The target was peptide chain release factor subunit 1 (ERF1) from Nitrososphaerota, possibly a single domain of it.

Target sequence: MFKQINSNSGLGVYGLNEIINYLKNNVVDTIIVTDTIGFYRIESKCNRCNDTQEKIIERTKVIQTKTKLENSPCLSCKSLDIEVSEQDMVDYLSLLGAKLGTKIEVISGVSEHGSMVSNIGNVGAILRYNPNYTK

Starting minibinder sequence: QRRRERLDRLVEEAFERFYRAFERGGISLSEVLRLMREFVRENPGAPSSRLYVRFIRRVNEAWERRVRAAQ

Modelled complex:
């Protein structure tokens, strides 16, 4: 028997990329993260032309990814002056959510709901409304 | 039983220090989660303690207060 993705039915979403899109559109009421979440946001910026790239990766791949980006020329202007920064996804989501009035809630990965969220990527969200019913 | 009481004491002692640092704004939400993960690595039974779940609730409440105060 399939469980509902969200106990409140119809408003629960999962998938980190989808949640970030919903959050930027200000339709997220609550972001739910497990205590074991381990993703990072990596940003590279060309200091010459200000072109930027963004990647979301697991903690274990941060060093490899930073090194690769730091050693790659800017795709637009070929400058080697590349600045790479990293940010823990929890800090990114919590700060972005704070600006938008979105709540962030940590749950234990061993709780009933937390184990379900852990199995599908350690991040969930409850939407303010279903965006597919807008006119 | 005595092992569970000992574990609860260890959880309480460590997490109170983490909480005070977090509540004061000295560490970020991700940093308190990291400290919790490191503690669990050395104490694998910790997530089943009722004090562990209570601590998570305290962290959520402290974060909400911090966000509200900044607005």
């Amino acid at each position: 028997m399939f469980k509902q993705i969200n106990s409140n039915s119809g408003l629960g979403v999962y998938g980190l990329n989808e949640i970030i899109n919903y959050l930027k559109n200000n339709v997220v009421d609550t972001i739910i993260v497990t205590d074991t979440i381990g993703f990072y946001r990596i940003e590279s910026k060309c200091n010459r032309c200000n072109d930027t790239q963004e990647k979301i990766i697991e903690r274990t791949k941060v060093i490899q990814t930073k090194t690769k980006l730091e050693n790659s020329p800017c795709l637009s202007c070929k400058s080697l002056d590349i600045e790479v920064s990293e940010q823990d996804m929890v800090d990114y989501l919590s700060l972005l959510g704070a600006k938008l009035g979105t709540k962030i809630e940590v749950i234990s990965g061993v709780s009933e709901h937390g184990s379900m969220v852990s199995n599908i990527g350690n991040v969930g969200a409850i939407l303010r409304y279903n965006p597919n019913y807008t006119k | 039983q005595r092992r569970r009481e000992r574990l609860d004491r260890l959880v309480e002692e460590a997490f109170e220090r983490f909480y005070r640092a977090f509540e004061r704004g000295g560490i970020s939400l991700s940093e308190v989660l990291r400290l919790m993960r490191e503690f669990v690595r050395e104490n694998p039974g910790a997530p089943s303690s009722r004090l562990y779940v209570r601590f998570i609730r305290r962290v959520n409440e402290a974060w909400e207060r911090r966000v509200r105060a900044a607005q």

All structures and binding outcomes here were predicted by computation, and none was measured.

## Candidate 1

With glutamate in place of Asp8, threonine in place of Ser28 and arginine in place of Glu64, the binder outperformed the starting design in silico. Ser28 had only grazed the target's Asp91, whereas Thr28 hydrogen-bonded to it. Glu64 had made little contact, and reversing its charge gave a salt bridge with the target's Glu105. Either gain could have helped, while position 8 made no lasting contact. All three substitutions were carried into the running best.

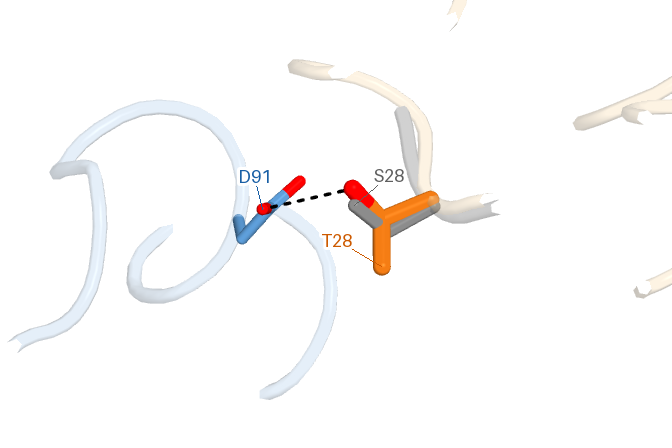
Threonine (orange) in place of the binder's Ser28 (gray), with the target's Asp91 (blue). Throughout, dashed lines are the polar contacts of just the one model drawn; only those that persist from model to model count as bonds in the text.

## Candidate 2

Arginine in place of Ser30, tryptophan in place of Ile56 and tyrosine in place of Arg64 were predicted to weaken binding greatly. No reliable complex emerged, leaving only the old contacts as clues. Ser30 had hydrogen-bonded to the target's Asp91, and Ile56 had rested against the target's Val106, Ile107 and Ser108. Larger side chains may have crowded both sites, and tyrosine could not keep the salt bridge.

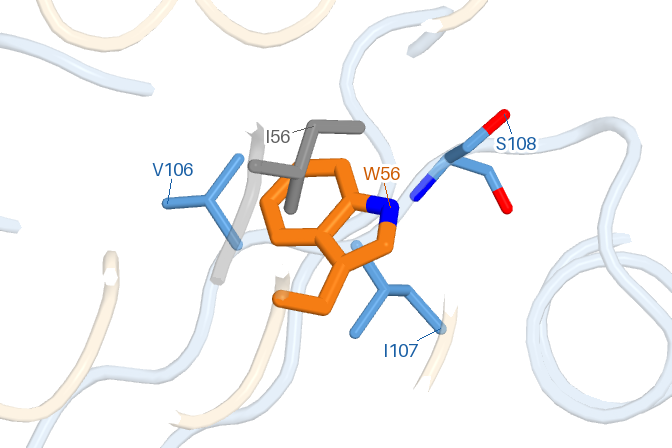
Tryptophan in place of Ile56, with the target's Val106, Ile107 and Ser108.

## Candidate 3

Glutamine in place of Asn60, alanine in place of Arg64 and lysine in place of Val67 sharply reduced predicted binding, and the binder's placement became uncertain. Asn60 had hydrogen-bonded to the target's Glu105 and Val106 backbone, a geometry that a longer amide might miss. Alanine also removed the charge paired with Glu105, while lysine put a charge where valine had touched the target's Ala98.

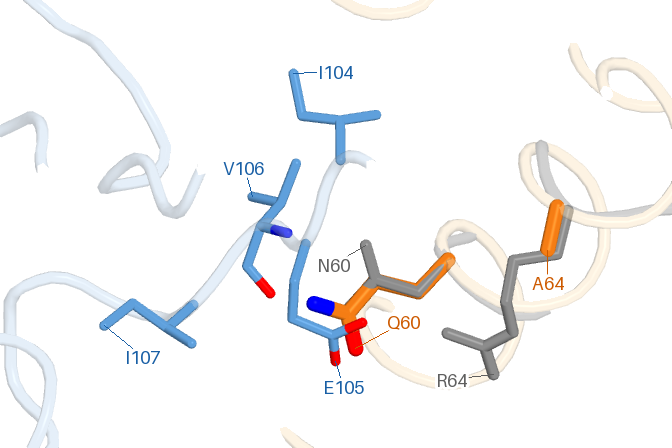
Glutamine in place of Asn60 and alanine in place of Arg64, overlaid on the earlier pose beside target residues Ile104 to Ile107.

## Candidate 4

Valine in place of Ser30, aspartate in place of Leu33 and tyrosine in place of Arg37 were computed to be highly unfavorable. No dependable pose was found, but charge offered a plausible reason. Leu33 had lain against the target's Asp35 and Val106, and Arg37 had formed a salt bridge with that aspartate. The substitutions removed its positive partner and introduced a negative neighbor.

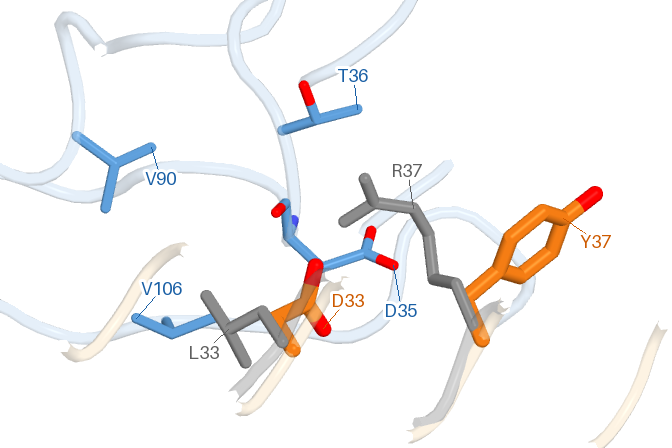
Tyrosine in place of Arg37 and aspartate in place of Leu33, overlaid on the earlier pose with the target's Asp35, Thr36, Val90 and Val106.

## Candidate 5

A binder with isoleucine in place of Ser30 and phenylalanine in place of both Leu33 and Ile56 underperformed badly in silico and could not be placed reliably. Leu33 and Ile56 had both met the target's Val106. Phenylalanine kept them hydrophobic, but its rigid ring may have fitted poorly, and isoleucine lacked the hydroxyl that Ser30 had offered the target's Asp91.

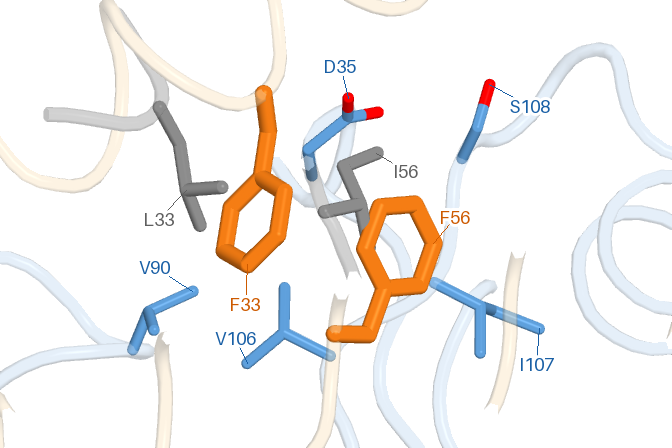
Phenylalanine in place of Ile56 and Leu33, with the target's Asp35, Val90 and Val106 to Ser108.

## Candidate 6

Aspartate in place of Glu8, alanine in place of Leu10 and leucine in place of Glu12 reduced predicted binding. These first-helix positions had no persistent contact with the target before or after, so contacts did not explain the result. An effect on the binder's own fold was possible.

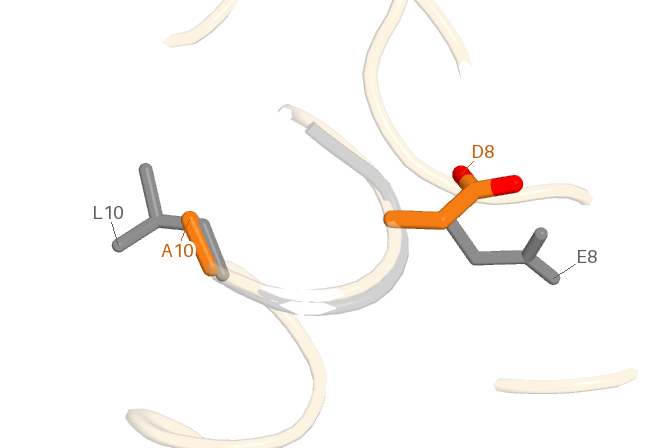
Aspartate in place of Glu8 and alanine in place of Leu10, with no target residue near enough to draw.

## Candidate 7

Alanine in place of Ser49, lysine in place of Tyr52 and isoleucine in place of Val53 were predicted to strengthen binding. All lay in the third helix. Lys52 formed a salt bridge with the target's Asp35, where tyrosine had made a hydrogen bond. Val53 had only brushed the target's Ser108, but the longer isoleucine settled against its Ser111. Ala49 lightly touched the target's Val110. The contributions could not be separated, and all three entered the running best.

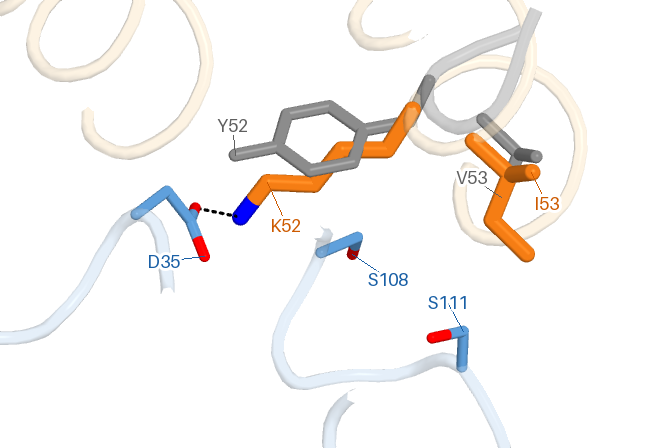
Lysine in place of Tyr52 and isoleucine in place of Val53, with the target's Asp35, Ser108 and Ser111.

## Candidate 8

With arginine in place of Leu29, threonine in place of Ser30 and leucine in place of Arg37, predicted binding fell steeply and no convincing complex formed. Leu29 had covered the target's Val90 and Val106, a nonpolar patch where burying a charge would probably be costly. Leucine at 37 also could not reproduce arginine's hydrogen bond to the target's Asp35 backbone.

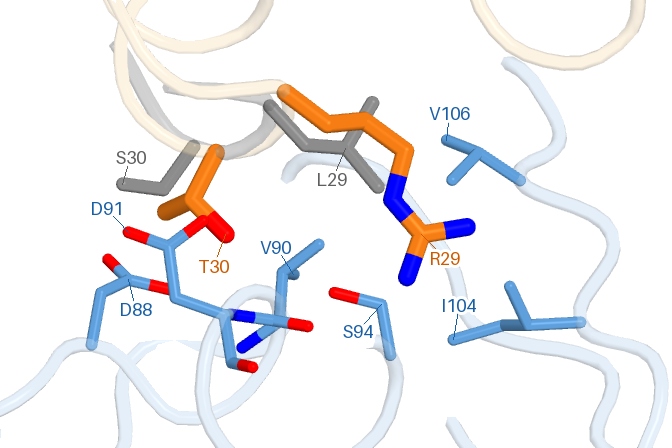
Arginine in place of Leu29 and threonine in place of Ser30, overlaid on the earlier pose near the target's Asp88, Val90, Asp91 and Val106.

## Candidate 9

Glycine in place of Ser30, asparagine in place of Ile53 and leucine in place of Val67 were computed to be unfavorable. Gly30 kept the backbone hydrogen bond to the target's Asp91 but lost serine's other contacts. Asn53 gave up the packing against the target's Ser111, while Leu67 met the target's Ala98 as valine had. The losses at either 30 or 53 could have been responsible.

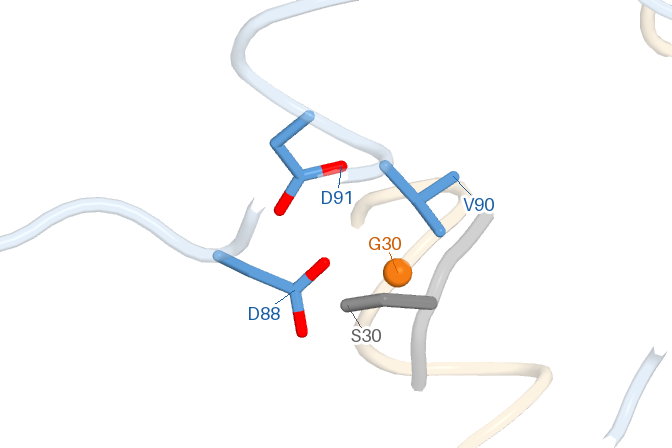
Glycine in place of Ser30, with the target's Asp88, Val90 and Asp91.

## Candidate 10

Isoleucine in place of Leu33, with valine in place of both Ile53 and Ile56, greatly reduced predicted binding. Ile33 kept leucine's partners, but Val53 only skimmed the target, and Val56 lost the target's Asp35 and Ser108. The binder's Met36 and Arg37 gained contacts with Asp35, evidently without compensating. Valine is just one carbon smaller than isoleucine, so reach from the third helix seemed important.

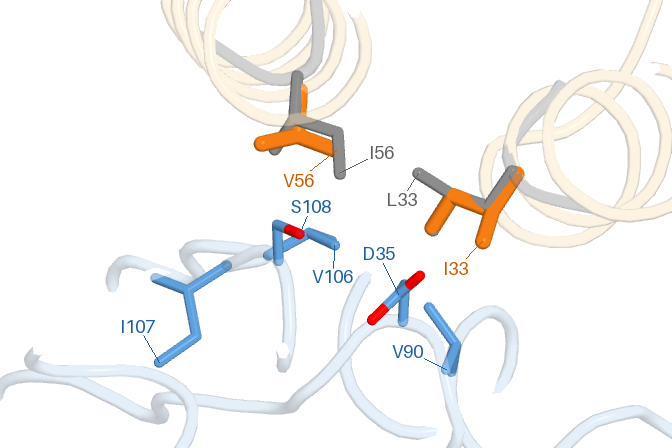
Valine in place of Ile56 and isoleucine in place of Leu33, with the target's Asp35, Val90 and Val106 to Ser108.

## Candidate 11

Leucine in place of Ile53, alanine in place of Ile56 and lysine in place of Gln71 were predicted to weaken binding severely, leaving the pose unresolved. Gln71 had no stable contact to lose. The likelier cause was alanine's inability to fill the space Ile56 had occupied between the target's Asp35 and Val106 to Ser108, though the changed branching at 53 may have contributed.

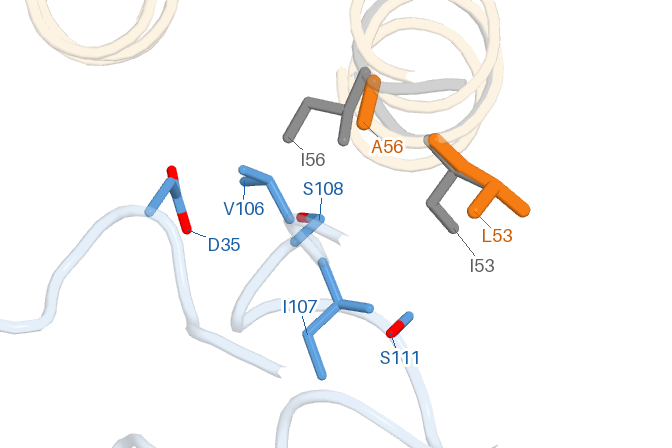
Alanine in place of Ile56 and leucine in place of Ile53, overlaid on the earlier pose with the target's Asp35, Val106 to Ser108, and Ser111.

## Candidate 12

Given alanine in place of Leu29 and tyrosine in place of both Leu33 and Ile56, the binder underperformed by a wide margin in silico, with no trustworthy pose. All three original side chains had converged on the target's Val106. Shrinking one while giving the others large, polar-tipped rings probably disrupted that hydrophobic cluster.

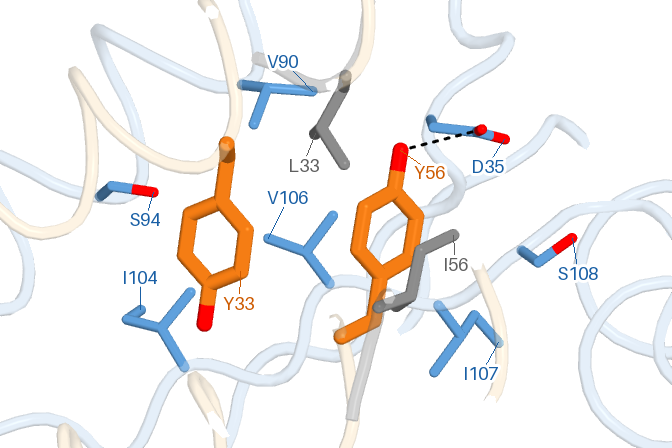
Tyrosine in place of Ile56 and Leu33, with target residues including Asp35, Val90, Ile104 and Val106.

## Candidate 13

Glycine in place of Ser30, histidine in place of Phe39 and glutamine in place of Lys52 improved predicted binding, and all three joined the running best. Gln52 traded the salt bridge with the target's Asp35 for contact with its Val110, while His39 made no lasting contact. Gly30 retained the backbone bond to the target's Asp91. Nearby, the binder's Thr28, Leu33 and Arg37 gained packing against the target's Asp91, Val90 and Thr36, respectively, although Leu29 left the target's Val106.

Glycine may have let the second helix settle differently. Its presence here also suggested that Candidate 9 had suffered from another substitution, perhaps Asn53.

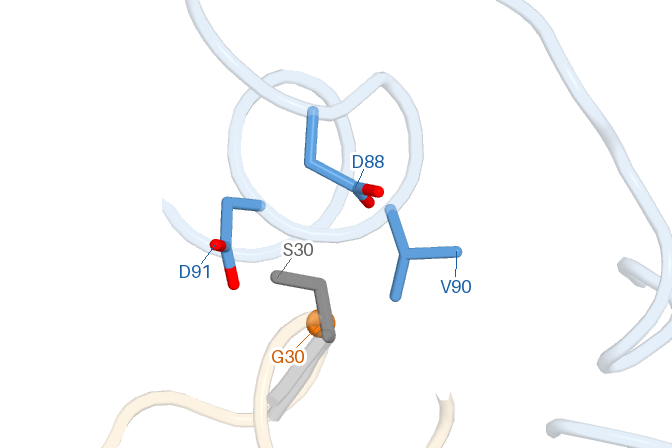
Glycine in place of Ser30, beside the target's Asp88, Val90 and Asp91.

## Candidate 14

Alanine in place of Arg34, leucine in place of Ala49 and tyrosine in place of Trp63 were computed to be strongly unfavorable, and the binding mode became unclear. Arg34 and Ala49 had made only glancing contacts, whereas Trp63 had lain across the target's Ser94 and Ile104. Tyrosine's smaller ring may have covered that surface poorly, although crowding by Leu49 was also possible.

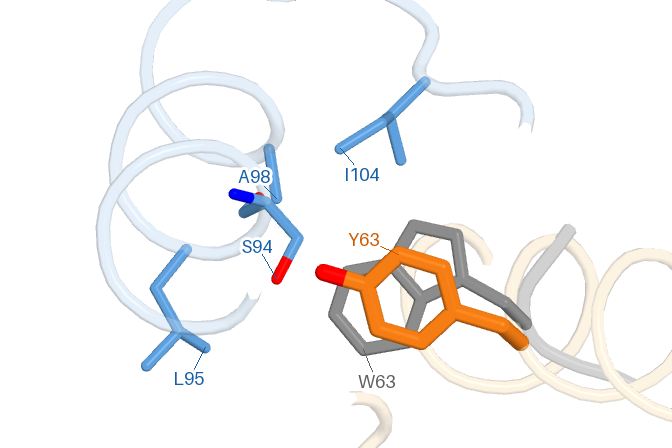
Tyrosine in place of Trp63, overlaid on the earlier pose with the target's Ser94, Leu95, Ala98 and Ile104.

## Candidate 15

With alanine in place of Thr28, tyrosine in place of Leu29 and glutamine in place of Arg37, predicted binding was much reduced and no credible arrangement emerged. Alanine lacked the hydroxyl that had engaged the target's Asp91. Tyrosine may have been too large beside the target's Val90, and glutamine removed a positive charge near its Asp35.

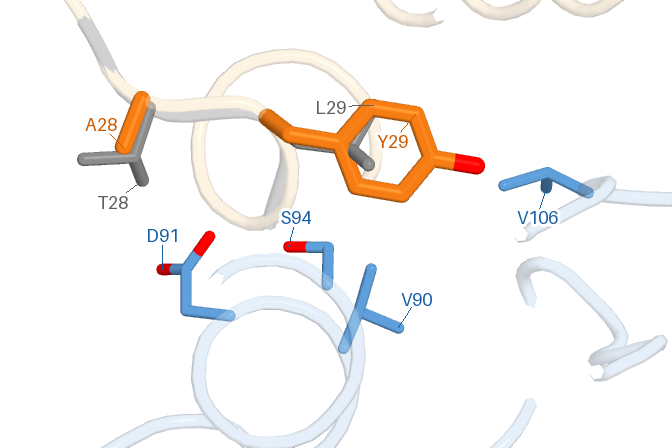
Tyrosine in place of Leu29 and alanine in place of Thr28, overlaid on the earlier pose with the target's Val90, Asp91, Ser94 and Val106.

## Candidate 16

Valine in place of Leu29, asparagine in place of Leu33 and methionine in place of Arg37 were predicted to weaken binding drastically, without yielding a reliable structure. Leu33 had spanned the target's Asp35, Val90 and Val106, and a polar amide probably suited those valines poorly. Shortening residue 29 and neutralizing residue 37 may have added to the loss.

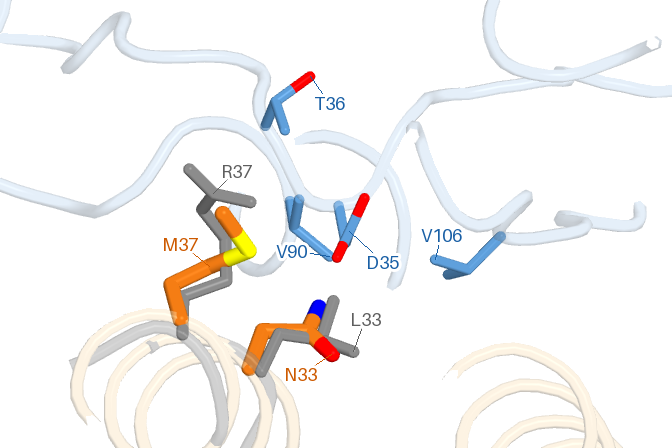
Asparagine in place of Leu33 and methionine in place of Arg37, overlaid on the earlier pose with the target's Asp35, Thr36, Val90 and Val106.

## Candidate 17

The combination of asparagine in place of Thr28, valine in place of Gly30 and phenylalanine in place of Asn60 heavily underperformed in silico, its placement left in doubt. Phenylalanine could not supply Asn60's hydrogen bonds to the target strand at Glu105 and Val106. The other substitutions may have disturbed the close fit around the target's Asp91.

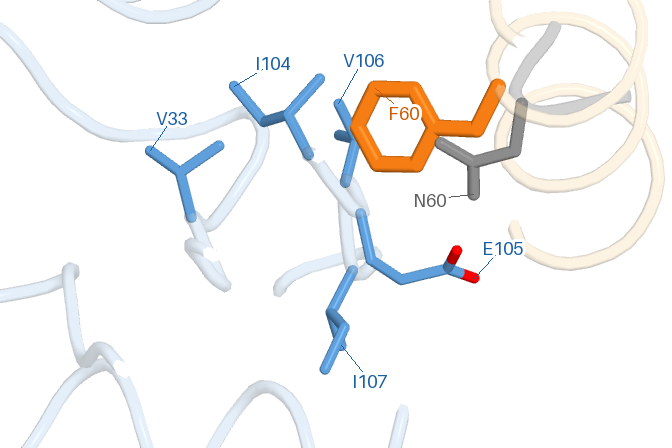
Phenylalanine in place of Asn60, overlaid on the earlier pose with the target's Val33 and Ile104 to Ile107.

## Candidate 18

Serine in place of Gly30, alanine in place of Ile53 and valine in place of Ile56 reduced predicted binding. Serine recovered its contacts with the target's Asp88 and Asp91. However, Ala53 lost steady contact, Val56 only grazed the target's Val106 and Ser108, and the binder's Gln52 left the target's Val110. As in Candidate 10, shorter side chains on the third helix appeared to cost useful packing.

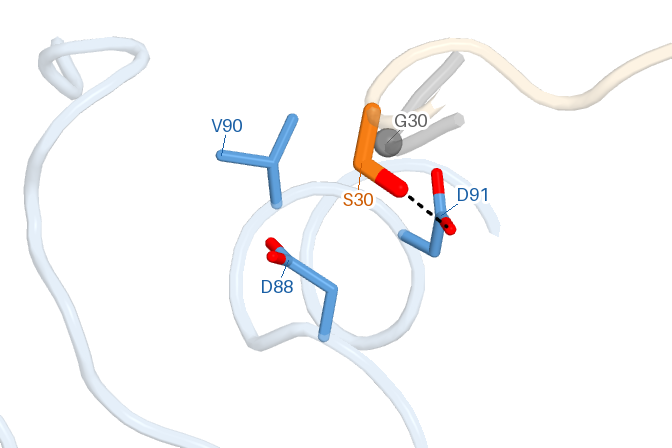
Serine in place of Gly30, with the target's Asp88, Val90 and Asp91.

## What the predictions favored

The best design overall was Candidate 13, which far outperformed the start in silico and had a confidently modelled interface. It carried the substituted residues Glu8, Thr28, Gly30, His39, Ala49, Gln52, Ile53 and Arg64.

Final sequence: QRRRERLERLVEEAFERFYRAFERGGITLGEVLRLMREHVRENPGAPSARLQIRFIRRVNEAWRRRVRAAQ

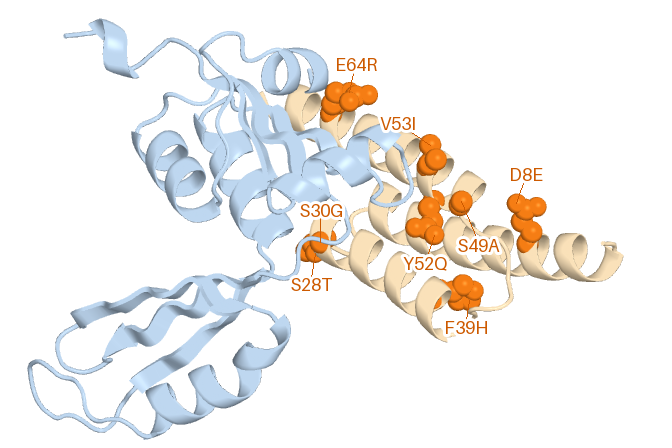
The final complex, with the target in pale blue, the binder in pale orange and side chains that differ from the start as orange spheres.

Because substitutions always came in groups, the preferences at single positions remained inferences. The predictions favored an aliphatic center on the binder: Leu29, Leu33 and Ile56 over the target's Val90, Val106 and Ile107. Ile53 and Gln52 extended the contact to the target loop holding Val110 and Ser111, and the broad ring of Trp63 covered the target's Ser94 and Ile104.

Around that center, they favored well-matched polar groups. The target's Asp91 was met by the binder's Thr28 and the backbone of residues 29 and 30, with a small glycine or serine at 30. Asn60 hydrogen-bonded to the target strand, Arg64 paired with the target's Glu105, and Arg37 lay beside its Asp35. A salt bridge from position 52 was dispensable.

The predictions argued against aromatic rings at binder positions 29, 33 and 56, charged or polar side chains at 29 and 33, anything larger than serine at 30, and shorter side chains at 53 and 56. Every candidate that replaced Arg37, Asn60, Trp63 or Arg64 was also predicted to bind far more weakly.